# A minibinder against the molybdopterin synthase sulfur carrier subunit

The surface this binder covers is a stretch of β-strands and neighbouring loops, with a hydrophobic middle and a charged rim. It belongs to the molybdopterin synthase sulfur carrier subunit of an Acidobacteriota bacterium. All structures and binding effects here come from computation, and none is a laboratory measurement.

Target sequence: MKVTMRYFARVAELTGCQDQQLELAPGTTAGQALAEVARRHPALGATGFSPLLAVNREHAAASRVLADGDEVAIFPPVSGG

Starting binder, 73 residues: HGPSKKEVKEQLETLKELKKEAKELGNDQLYKDLEFVEEIVKKNPNLPGEQIFEVASKDARRVLKETEEAKNQ

Predicted starting complex, target first:
């Protein structure tokens, strides 16, 4: 299963890229995809932050099951006041 | 509580203005990112959509400033 990650704002800074294609096992959730991104990008993983997620341009919970060809967008949380 | 219909309209107008600036400065990636955010706000006229708008618009203003400074060098 292939999905396109989209990284916004500080997430893009911490990953060093604006987007990335991932190959994931069928049945992978958005939260599990985020965990894989955190593993590939240690600077992001070290923060422990809870990002805002969107799947195919709809706000999504981490439990959202992904499908082949999905776009998964990651935004930092609003805690920057 | 989430945004009013008027506030959502203002969010979309703000994104439109930021997209126009990105296009004028030739930052195609920012333009595409703002189109993505614009659709999220349309589909999510609620608190999570407002949070995404806030984060994305703040970052867009920073990126626009950086793009403009790079062109002036």
């Amino acid at each position: 299963m292939k999905v396109t990650m989209r990284y916004f704002a500080r997430v893009a800074e911490l990953t060093g890229c604006q987007d990335q294609q991932l190959e994931l096992a069928p049945g992978t959730t958005a939260g599990q995809a985020l965990a894989e991104v955190a593993r590939r990008h240690p600077a992001l993983g070290a923060t422990g932050f809870s990002p805002l997620l969107a799947v195919n341009r709809e706000h999504a919970a981490a439990s959202r099951v992904l499908a082949d060809g999905d776009e998964v967008a990651i935004f930092p949380p609003v805690s920057g006041g | 509580h989430g945004p009013s219909k008027k506030e959502v309209k203002e969010q979309l107008e703000t994104l439109k203005e930021l997209k126009k600036e990105a296009k004028e400065l030739g930052n195609d990636q920012l333009y595409k990112d703002l189109e993505f955010v614009e659709e999220i706000v349309k589909k999510n006229p609620n608190l999570p959509g407002e949070q995404i708008f806030e984060v994305a618009s703040k970052d867009a203003r920073r990126v626009l400033k950086e793009t403009e400074e790079a062109k002036n060098q």

The target's Phe8, Leu52, Ala54, Phe75, Pro76 and Val78 form the hydrophobic patch, bordered by Arg6, Glu13, Arg57, Glu58 and His59. The binder lays its second and third helices across it. Mutations are always in the binder, and each mutant is compared with the parent sequence, the best design so far.

## 1. Phe36Arg/Asp59Glu

Phe36, in helix 2, rests on the target's Arg6, Phe8, Arg57, Glu71 and Ala73. Asp59, in helix 3, touches target Ala9 near the like-charged Glu13. Following these mutations, the complex shows severely impaired predicted binding. No reliable binding pose emerges. A positive charge between two target arginines may be to blame, but neither mutation is isolated.

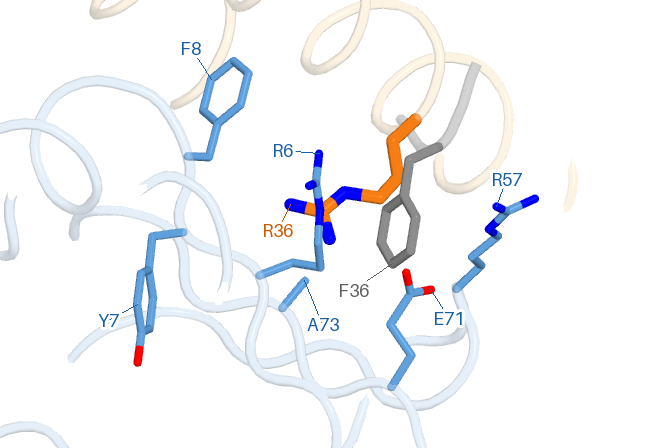
Phe36Arg near target Arg6, Phe8 and Arg57, with the old side chain gray, the new one orange and target residues blue. These views use one predicted model apiece and draw its polar contacts as dashes; a bond that most other predictions lack is treated as absent in the text.

## 2. Asp33Glu/Phe36Asn

Binder Asp33 forms a salt bridge with target Arg6 and, like Phe36, contacts Phe8. The predicted effect of the pair on binding is strongly negative. Again the binder cannot be placed with confidence. Polar asparagine may be a poor cover for Phe8, or the longer glutamate may misplace the salt bridge.

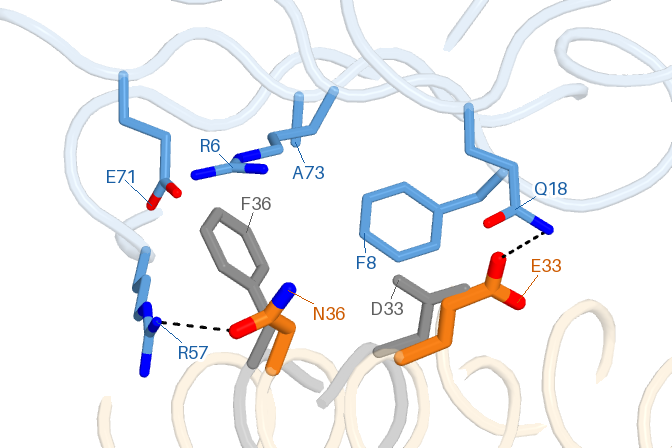
Asp33Glu and Phe36Asn near target Arg6, Phe8 and Arg57.

## 3. Glu39Asp/Leu47Glu

Glu39 lies against target Arg57 and pairs with its charge, while Leu47, in helix 3, has no lasting target contact. For this binder, the two mutations help predicted binding, and the mutant becomes the parent sequence. Asp39 keeps both interactions, Glu47 stays off the target, and binder Asn44 stops packing against target His59. These contacts do not explain the gain.

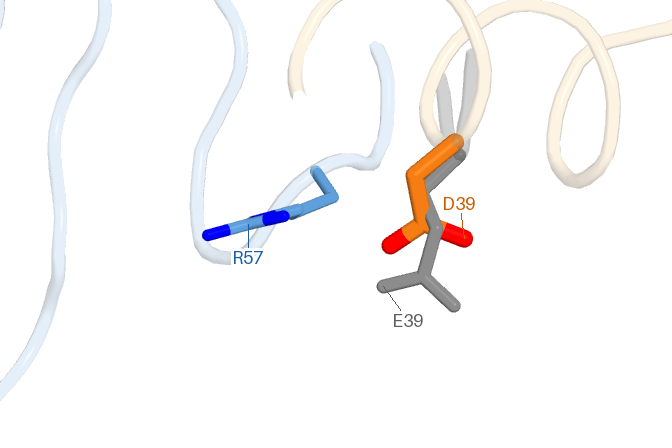
Glu39Asp beside target Arg57.

## 4. Gln29Val/Phe36Leu/Arg62Gln

Gln29 touches target Gln18, Phe36 occupies its site by Phe8, and Arg62 forms a salt bridge with target Glu13. Swapped into the parent sequence, these changes barely alter predicted binding, so none is kept. Val29 still meets Gln18, Leu36 retains Arg6, Phe8 and Arg57, and the Glu13 bridge disappears. Binder Ile40 and Asn44 gain packing on target Ala54 and His59, respectively. Neither the ring nor the bridge seems indispensable here, though losses and gains could cancel.

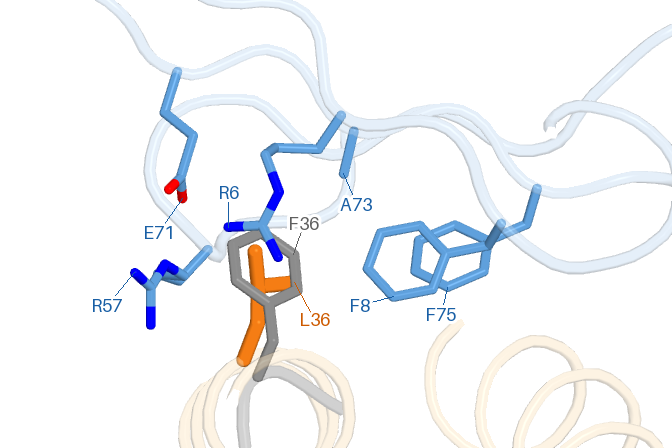
Phe36Leu among target Arg6, Phe8, Arg57 and Phe75.

## 5. Asn44Ser

Asn44, in the loop between helices 2 and 3, hydrogen-bonds to the backbone of target Arg57 and His59 and touches Glu58. Judged against the parent sequence, the computed effect is an improvement, and Ser44 is carried forward.

Serine keeps only the His59 bond. However, binder Lys43 now reaches target Glu58 and the Asn56 backbone, and Ile40 meets Ala54, while Val37 leaves Phe8. In this background, a smaller side chain may let its neighbours settle against the target.

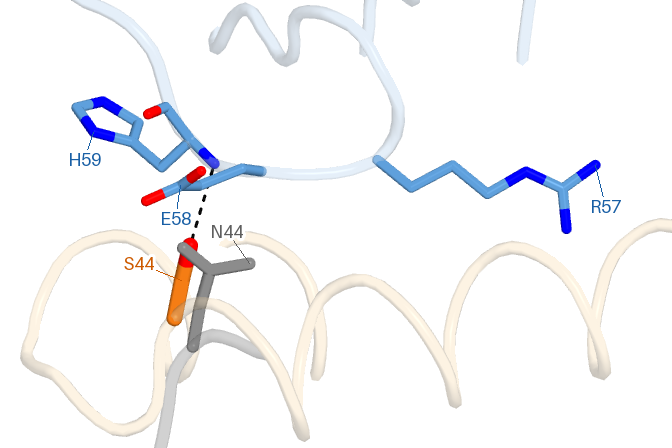
Asn44Ser beside target Arg57, Glu58 and His59.

## 6. Lys43Arg

Lys43, at the end of helix 2, bonds to the backbone of target Asn56 and lies along Arg57 and Glu58. Following Lys43Arg, the complex shows essentially unchanged predicted binding, and the parent sequence stands. Arginine reproduces all three contacts, as suits another long, positively charged side chain.

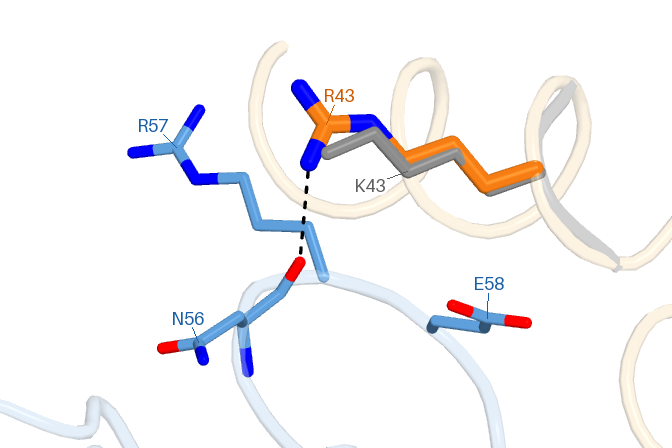
Lys43Arg near target Asn56, Arg57 and Glu58.

## 7. Pro48Phe

Pro48, early in helix 3, touches only target His59. The modelled effect of Pro48Phe on binding is neutral, and it is not adopted. The ring adds target Leu53 and Ala54, but binder Ile40 loses Ala54, and Lys43 and Ser44 lose their hydrogen bonds to the target backbone. The new packing probably just pays for what it displaces.

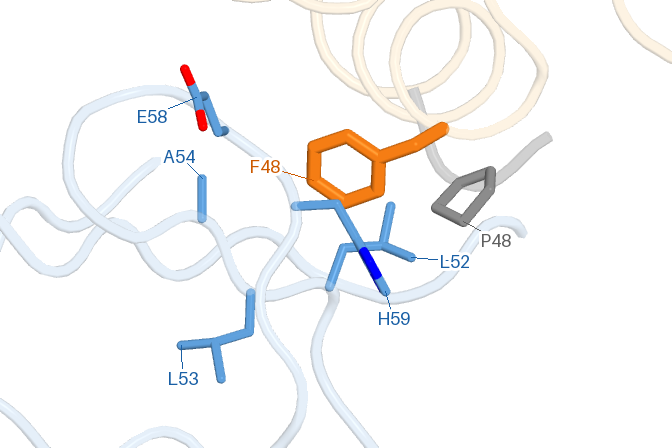
Pro48Phe near target Leu53, Ala54 and His59.

## 8. Pro48Phe/Ala56Phe

The same replacement of Pro48, next to target His59, is joined by one at Ala56, which only grazes target Phe75. For this binder, the pair is predicted to be binding-neutral and is set aside. Phe56 contacts target Phe8 and Phe75, while Phe48 brings the same gains and losses as before. More aromatic contact does not automatically make a better design.

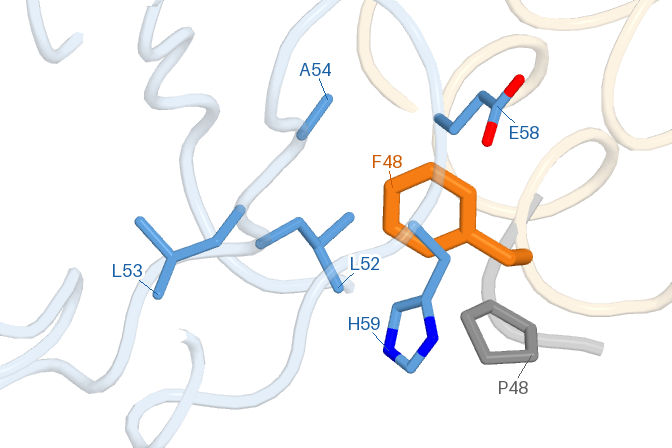
Pro48Phe, from the double mutant, near target Leu53, Ala54 and His59.

## 9. Lys43Arg/Pro48Phe

This mutant replaces both Lys43, which meets target Asn56, Arg57 and Glu58, and Pro48, which meets His59. Swapped into the parent sequence, the pair leaves computed binding about the same and is not retained. Arg43 trades the Asn56 bond for a salt bridge with Glu58, and Phe48 again takes Ala54 from binder Ile40. As in both earlier Phe48 mutants, Ser44 loses its bond to target His59, which may offset the gains.

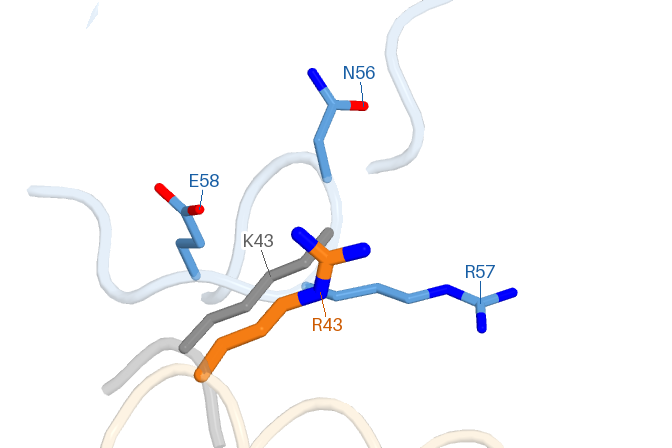
Lys43Arg, from the double mutant, near target Asn56, Arg57 and Glu58.

## 10. Ile40Leu

Ile40, in helix 2, contacts target Ala54, Arg57 and Phe75. Judged against the parent sequence, Ile40Leu is predicted to be neutral, so isoleucine stays. Leucine gives up Ala54, binder Phe36 gains target Phe75, and binder Gln51 loses target Leu52. The site appears to accept either shape of aliphatic side chain.

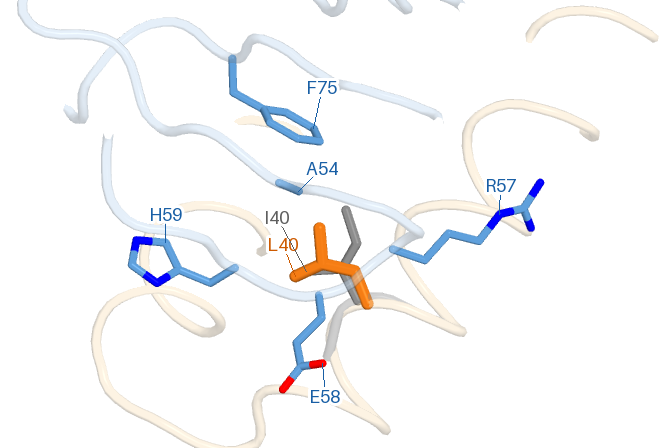
Ile40Leu among target Ala54, Arg57 and Phe75.

## 11. Lys43Leu

Lys43 offers a charged tip, which bonds to the target's Asn56 backbone, and a hydrocarbon stem. Following Lys43Leu, the complex shows no real change in modelled binding, and lysine remains. Leucine loses the bond but still lies against target Arg57 and Glu58. Since lysine, arginine and leucine perform alike, the charge seems optional.

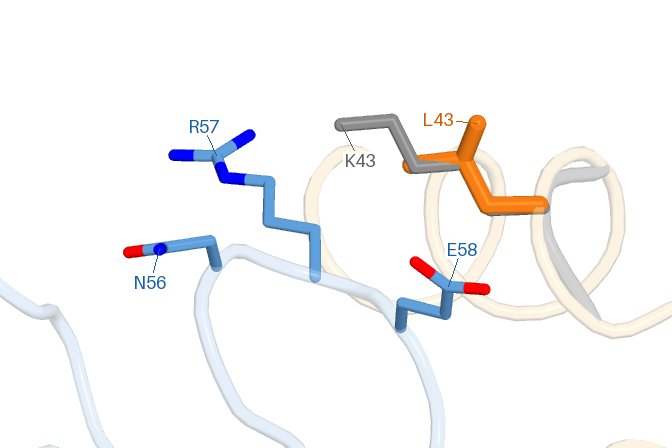
Lys43Leu near target Asn56, Arg57 and Glu58.

## 12. Phe36Met

Phe36 spans target Arg6, Phe8, Arg57, Glu71 and Ala73. The predicted effect of Phe36Met on binding is neutral, leaving the parent sequence in place. Methionine keeps every partner but Ala73. This single mutation suggests that a nonpolar side chain can serve here without being aromatic.

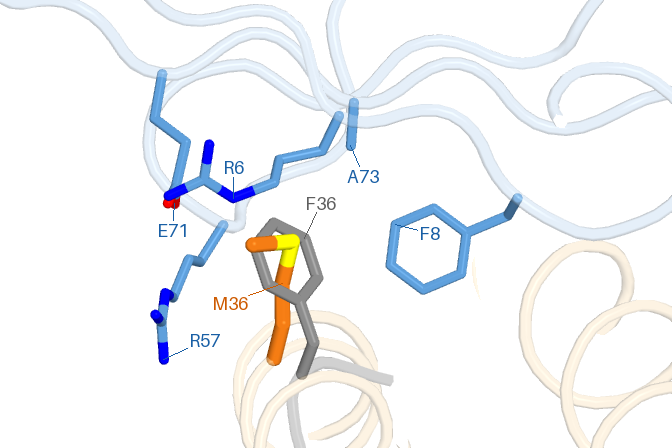
Phe36Met among target Arg6, Phe8, Arg57, Glu71 and Ala73.

## 13. Lys43Arg/Ser44Asn/Pro48Phe

Lys43 contacts target Asn56, Arg57 and Glu58, Ser44 bonds to the His59 backbone, and Pro48 touches His59. For this binder, the three mutations help predicted binding, and all enter the parent sequence.

Arg43 touches only Arg57, Phe48 covers Leu53, Ala54 and His59, and binder Ile40 loses Ala54. Asn44 bonds to the backbone of both Arg57 and His59. Mutant 9 differs only in having serine here, so asparagine makes the difference in this background, perhaps by reaching a backbone that serine misses beside Phe48. Serine was favored beside Lys43 and Pro48, so the preference appears to depend on the neighbours.

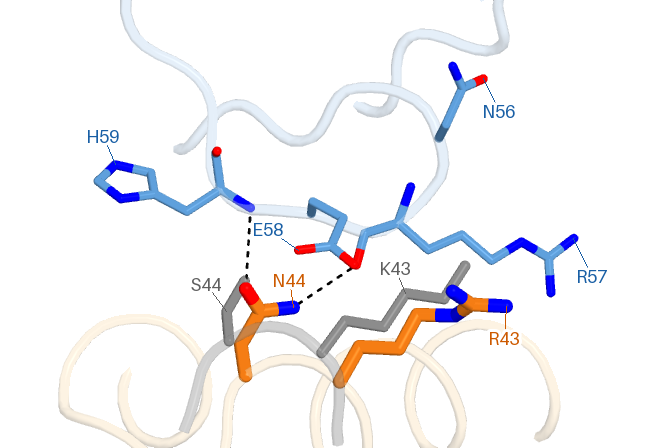
Lys43Arg and Ser44Asn beside target Asn56, Arg57, Glu58 and His59.

## 14. Phe36Trp/Ile40Leu/Asp59Glu

Phe36 sits by target Arg6 and Phe8, Ile40 on Arg57 and Phe75, and Asp59 on Ala9. Swapped into the parent sequence, these changes sharply impair predicted binding and are discarded.

Trp36 keeps the old contacts and adds target Phe75 and a hydrogen bond to Glu71. Leu40 loses Phe75, and Glu59 remains near target Glu13. Tryptophan may crowd its neighbour, but Asp59Glu also appeared in the unfavorable first mutant and could be responsible.

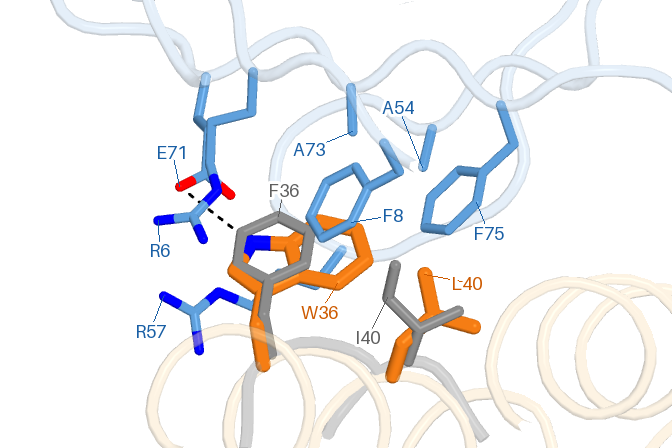
Phe36Trp and Ile40Leu near target Phe8, Arg57, Glu71 and Phe75.

## 15. Glu24Lys/Arg61Lys

Neither Glu24, in helix 1, nor Arg61, in helix 3, makes consistent contact with the target. Judged against the parent sequence, their replacement has a neutral computed effect and is not kept. Both lysines also stay clear of the interface, which probably explains the indifference.

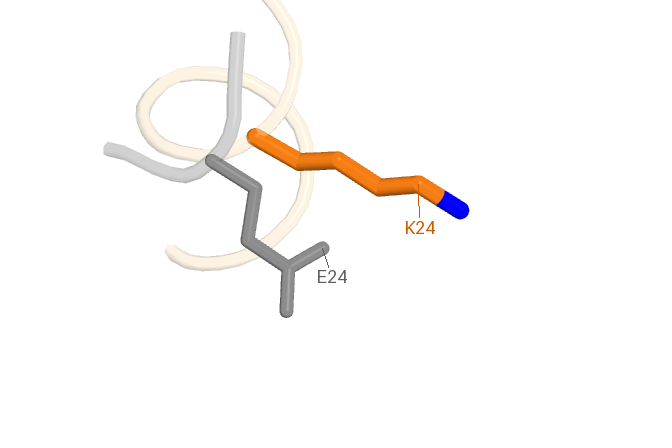
Glu24Lys, with no target residue close enough to draw.

## 16. Asp59Met

Asp59 touches target Ala9, with its negative charge close to that of Glu13. Following Asp59Met, the complex shows impaired predicted binding, so aspartate stays. Methionine keeps Ala9 and removes the apparent repulsion, so the contacts do not explain the loss. A short side chain may simply fit better, which would also agree with both Glu59 mutants.

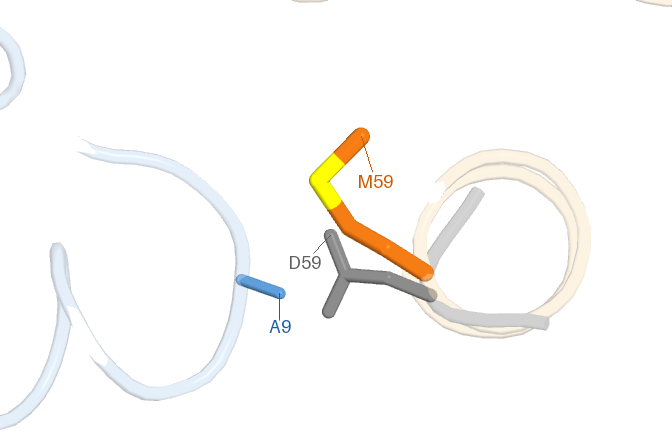
Asp59Met beside target Ala9.

## 17. Lys32Asp/Phe36Val

Lys32, in helix 2, has no stable target partner, while Phe36 covers its broad site around target Phe8. The predicted effect of the pair on binding is positive, and this mutant becomes the parent sequence.

Asp32 just brushes target Arg6, Val36 touches only Phe8 and Arg57, and binder Val37 regains Phe8. Reversing the charge near Arg6 may help, as may a compact side chain that lets the helix settle. The two contributions cannot be separated.

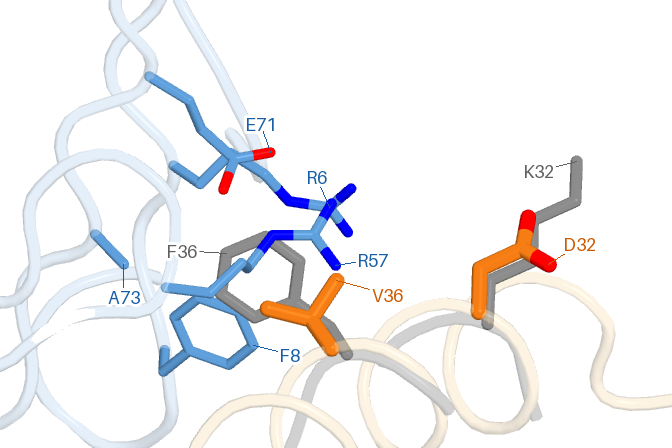
Lys32Asp and Phe36Val near target Arg6, Phe8 and Arg57.

## 18. Phe48Arg/Glu54Leu

Phe48 covers target Leu53, Ala54 and His59, while binder Glu54 only skims target Val78. For this binder, the pair greatly hinders predicted binding and is dropped. Arg48 retains only His59, Leu54 finds no lasting partner, and binder Asn44 gains packing on His59. A charged side chain probably suits this nonpolar spot poorly, though Glu54Leu may contribute.

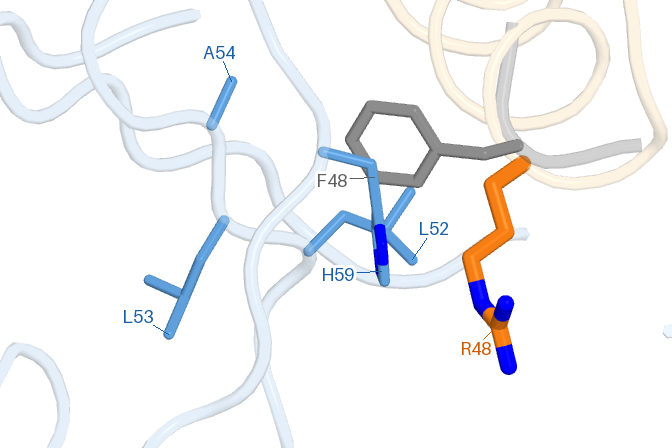
Phe48Arg near target Leu53, Ala54 and His59.

## 19. Phe48Leu/Arg62Met

Phe48 again starts on target Leu53, Ala54 and His59, and Arg62 is paired with target Glu13. Swapped into the parent sequence, these changes severely impair modelled binding and are not kept.

Leu48 touches Leu52 and His59 instead, and Met62 has no steady partner. Mutant 4 lost the same bridge without net harm, which casts suspicion on position 48 without settling the matter. Earlier designs managed with proline there, so any need for the ring may be specific to this background.

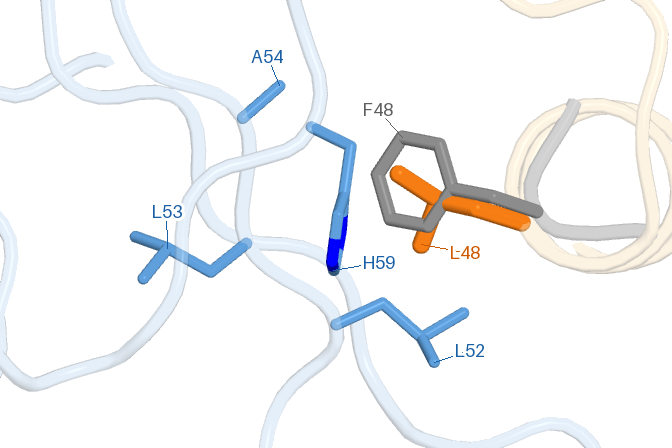
Phe48Leu near target Leu52, Leu53, Ala54 and His59.

## The final design and what the target wants

The best design is mutant 17, whose interface is modelled with confidence and whose predicted binding is far better than the starting binder's. It carries Lys32Asp/Phe36Val/Glu39Asp/Lys43Arg/Leu47Glu/Pro48Phe, with position 44 back at asparagine.

Final sequence: HGPSKKEVKEQLETLKELKKEAKELGNDQLYDDLEVVEDIVKRNPNEFGEQIFEVASKDARRVLKETEEAKNQ

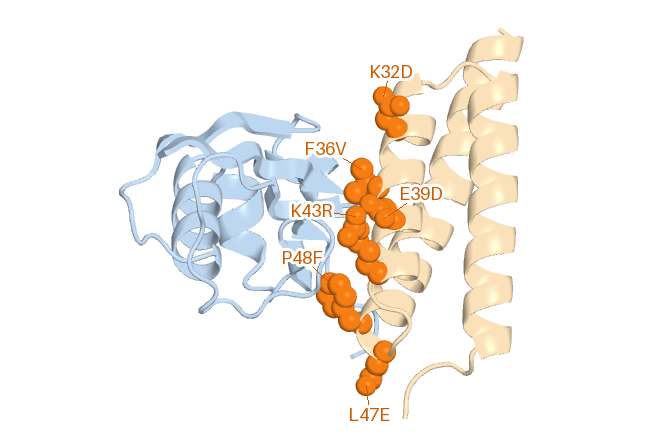
The final complex, with the target pale blue, the binder pale orange and side chains that differ from the start as orange spheres.

The predictions favor aliphatic binder residues over the target's hydrophobic middle: Val36, Val37 and Ile40 around Phe8 and Phe75, with the unvaried Ile52 and Val55 on Leu52, Phe75, Pro76 and Val78. They also favor Phe48 against target Leu53, Ala54 and His59, paired with Asn44 bonding to the backbone of Arg57 and His59.

At the rim, the favored design sets acidic Asp33 and Asp39 against target Arg6 and Arg57, and basic Arg43 and Arg62 against Glu58 and Glu13. The basic pair seems less essential, particularly Arg43.

The predictions argue against methionine at binder position 59. More tentatively, because the mutations came in combination, they disfavor glutamate there, arginine, asparagine or tryptophan at 36, and replacing Phe48 with arginine or leucine. Throughout, side chains that fit with their neighbours appear to matter more than added contact.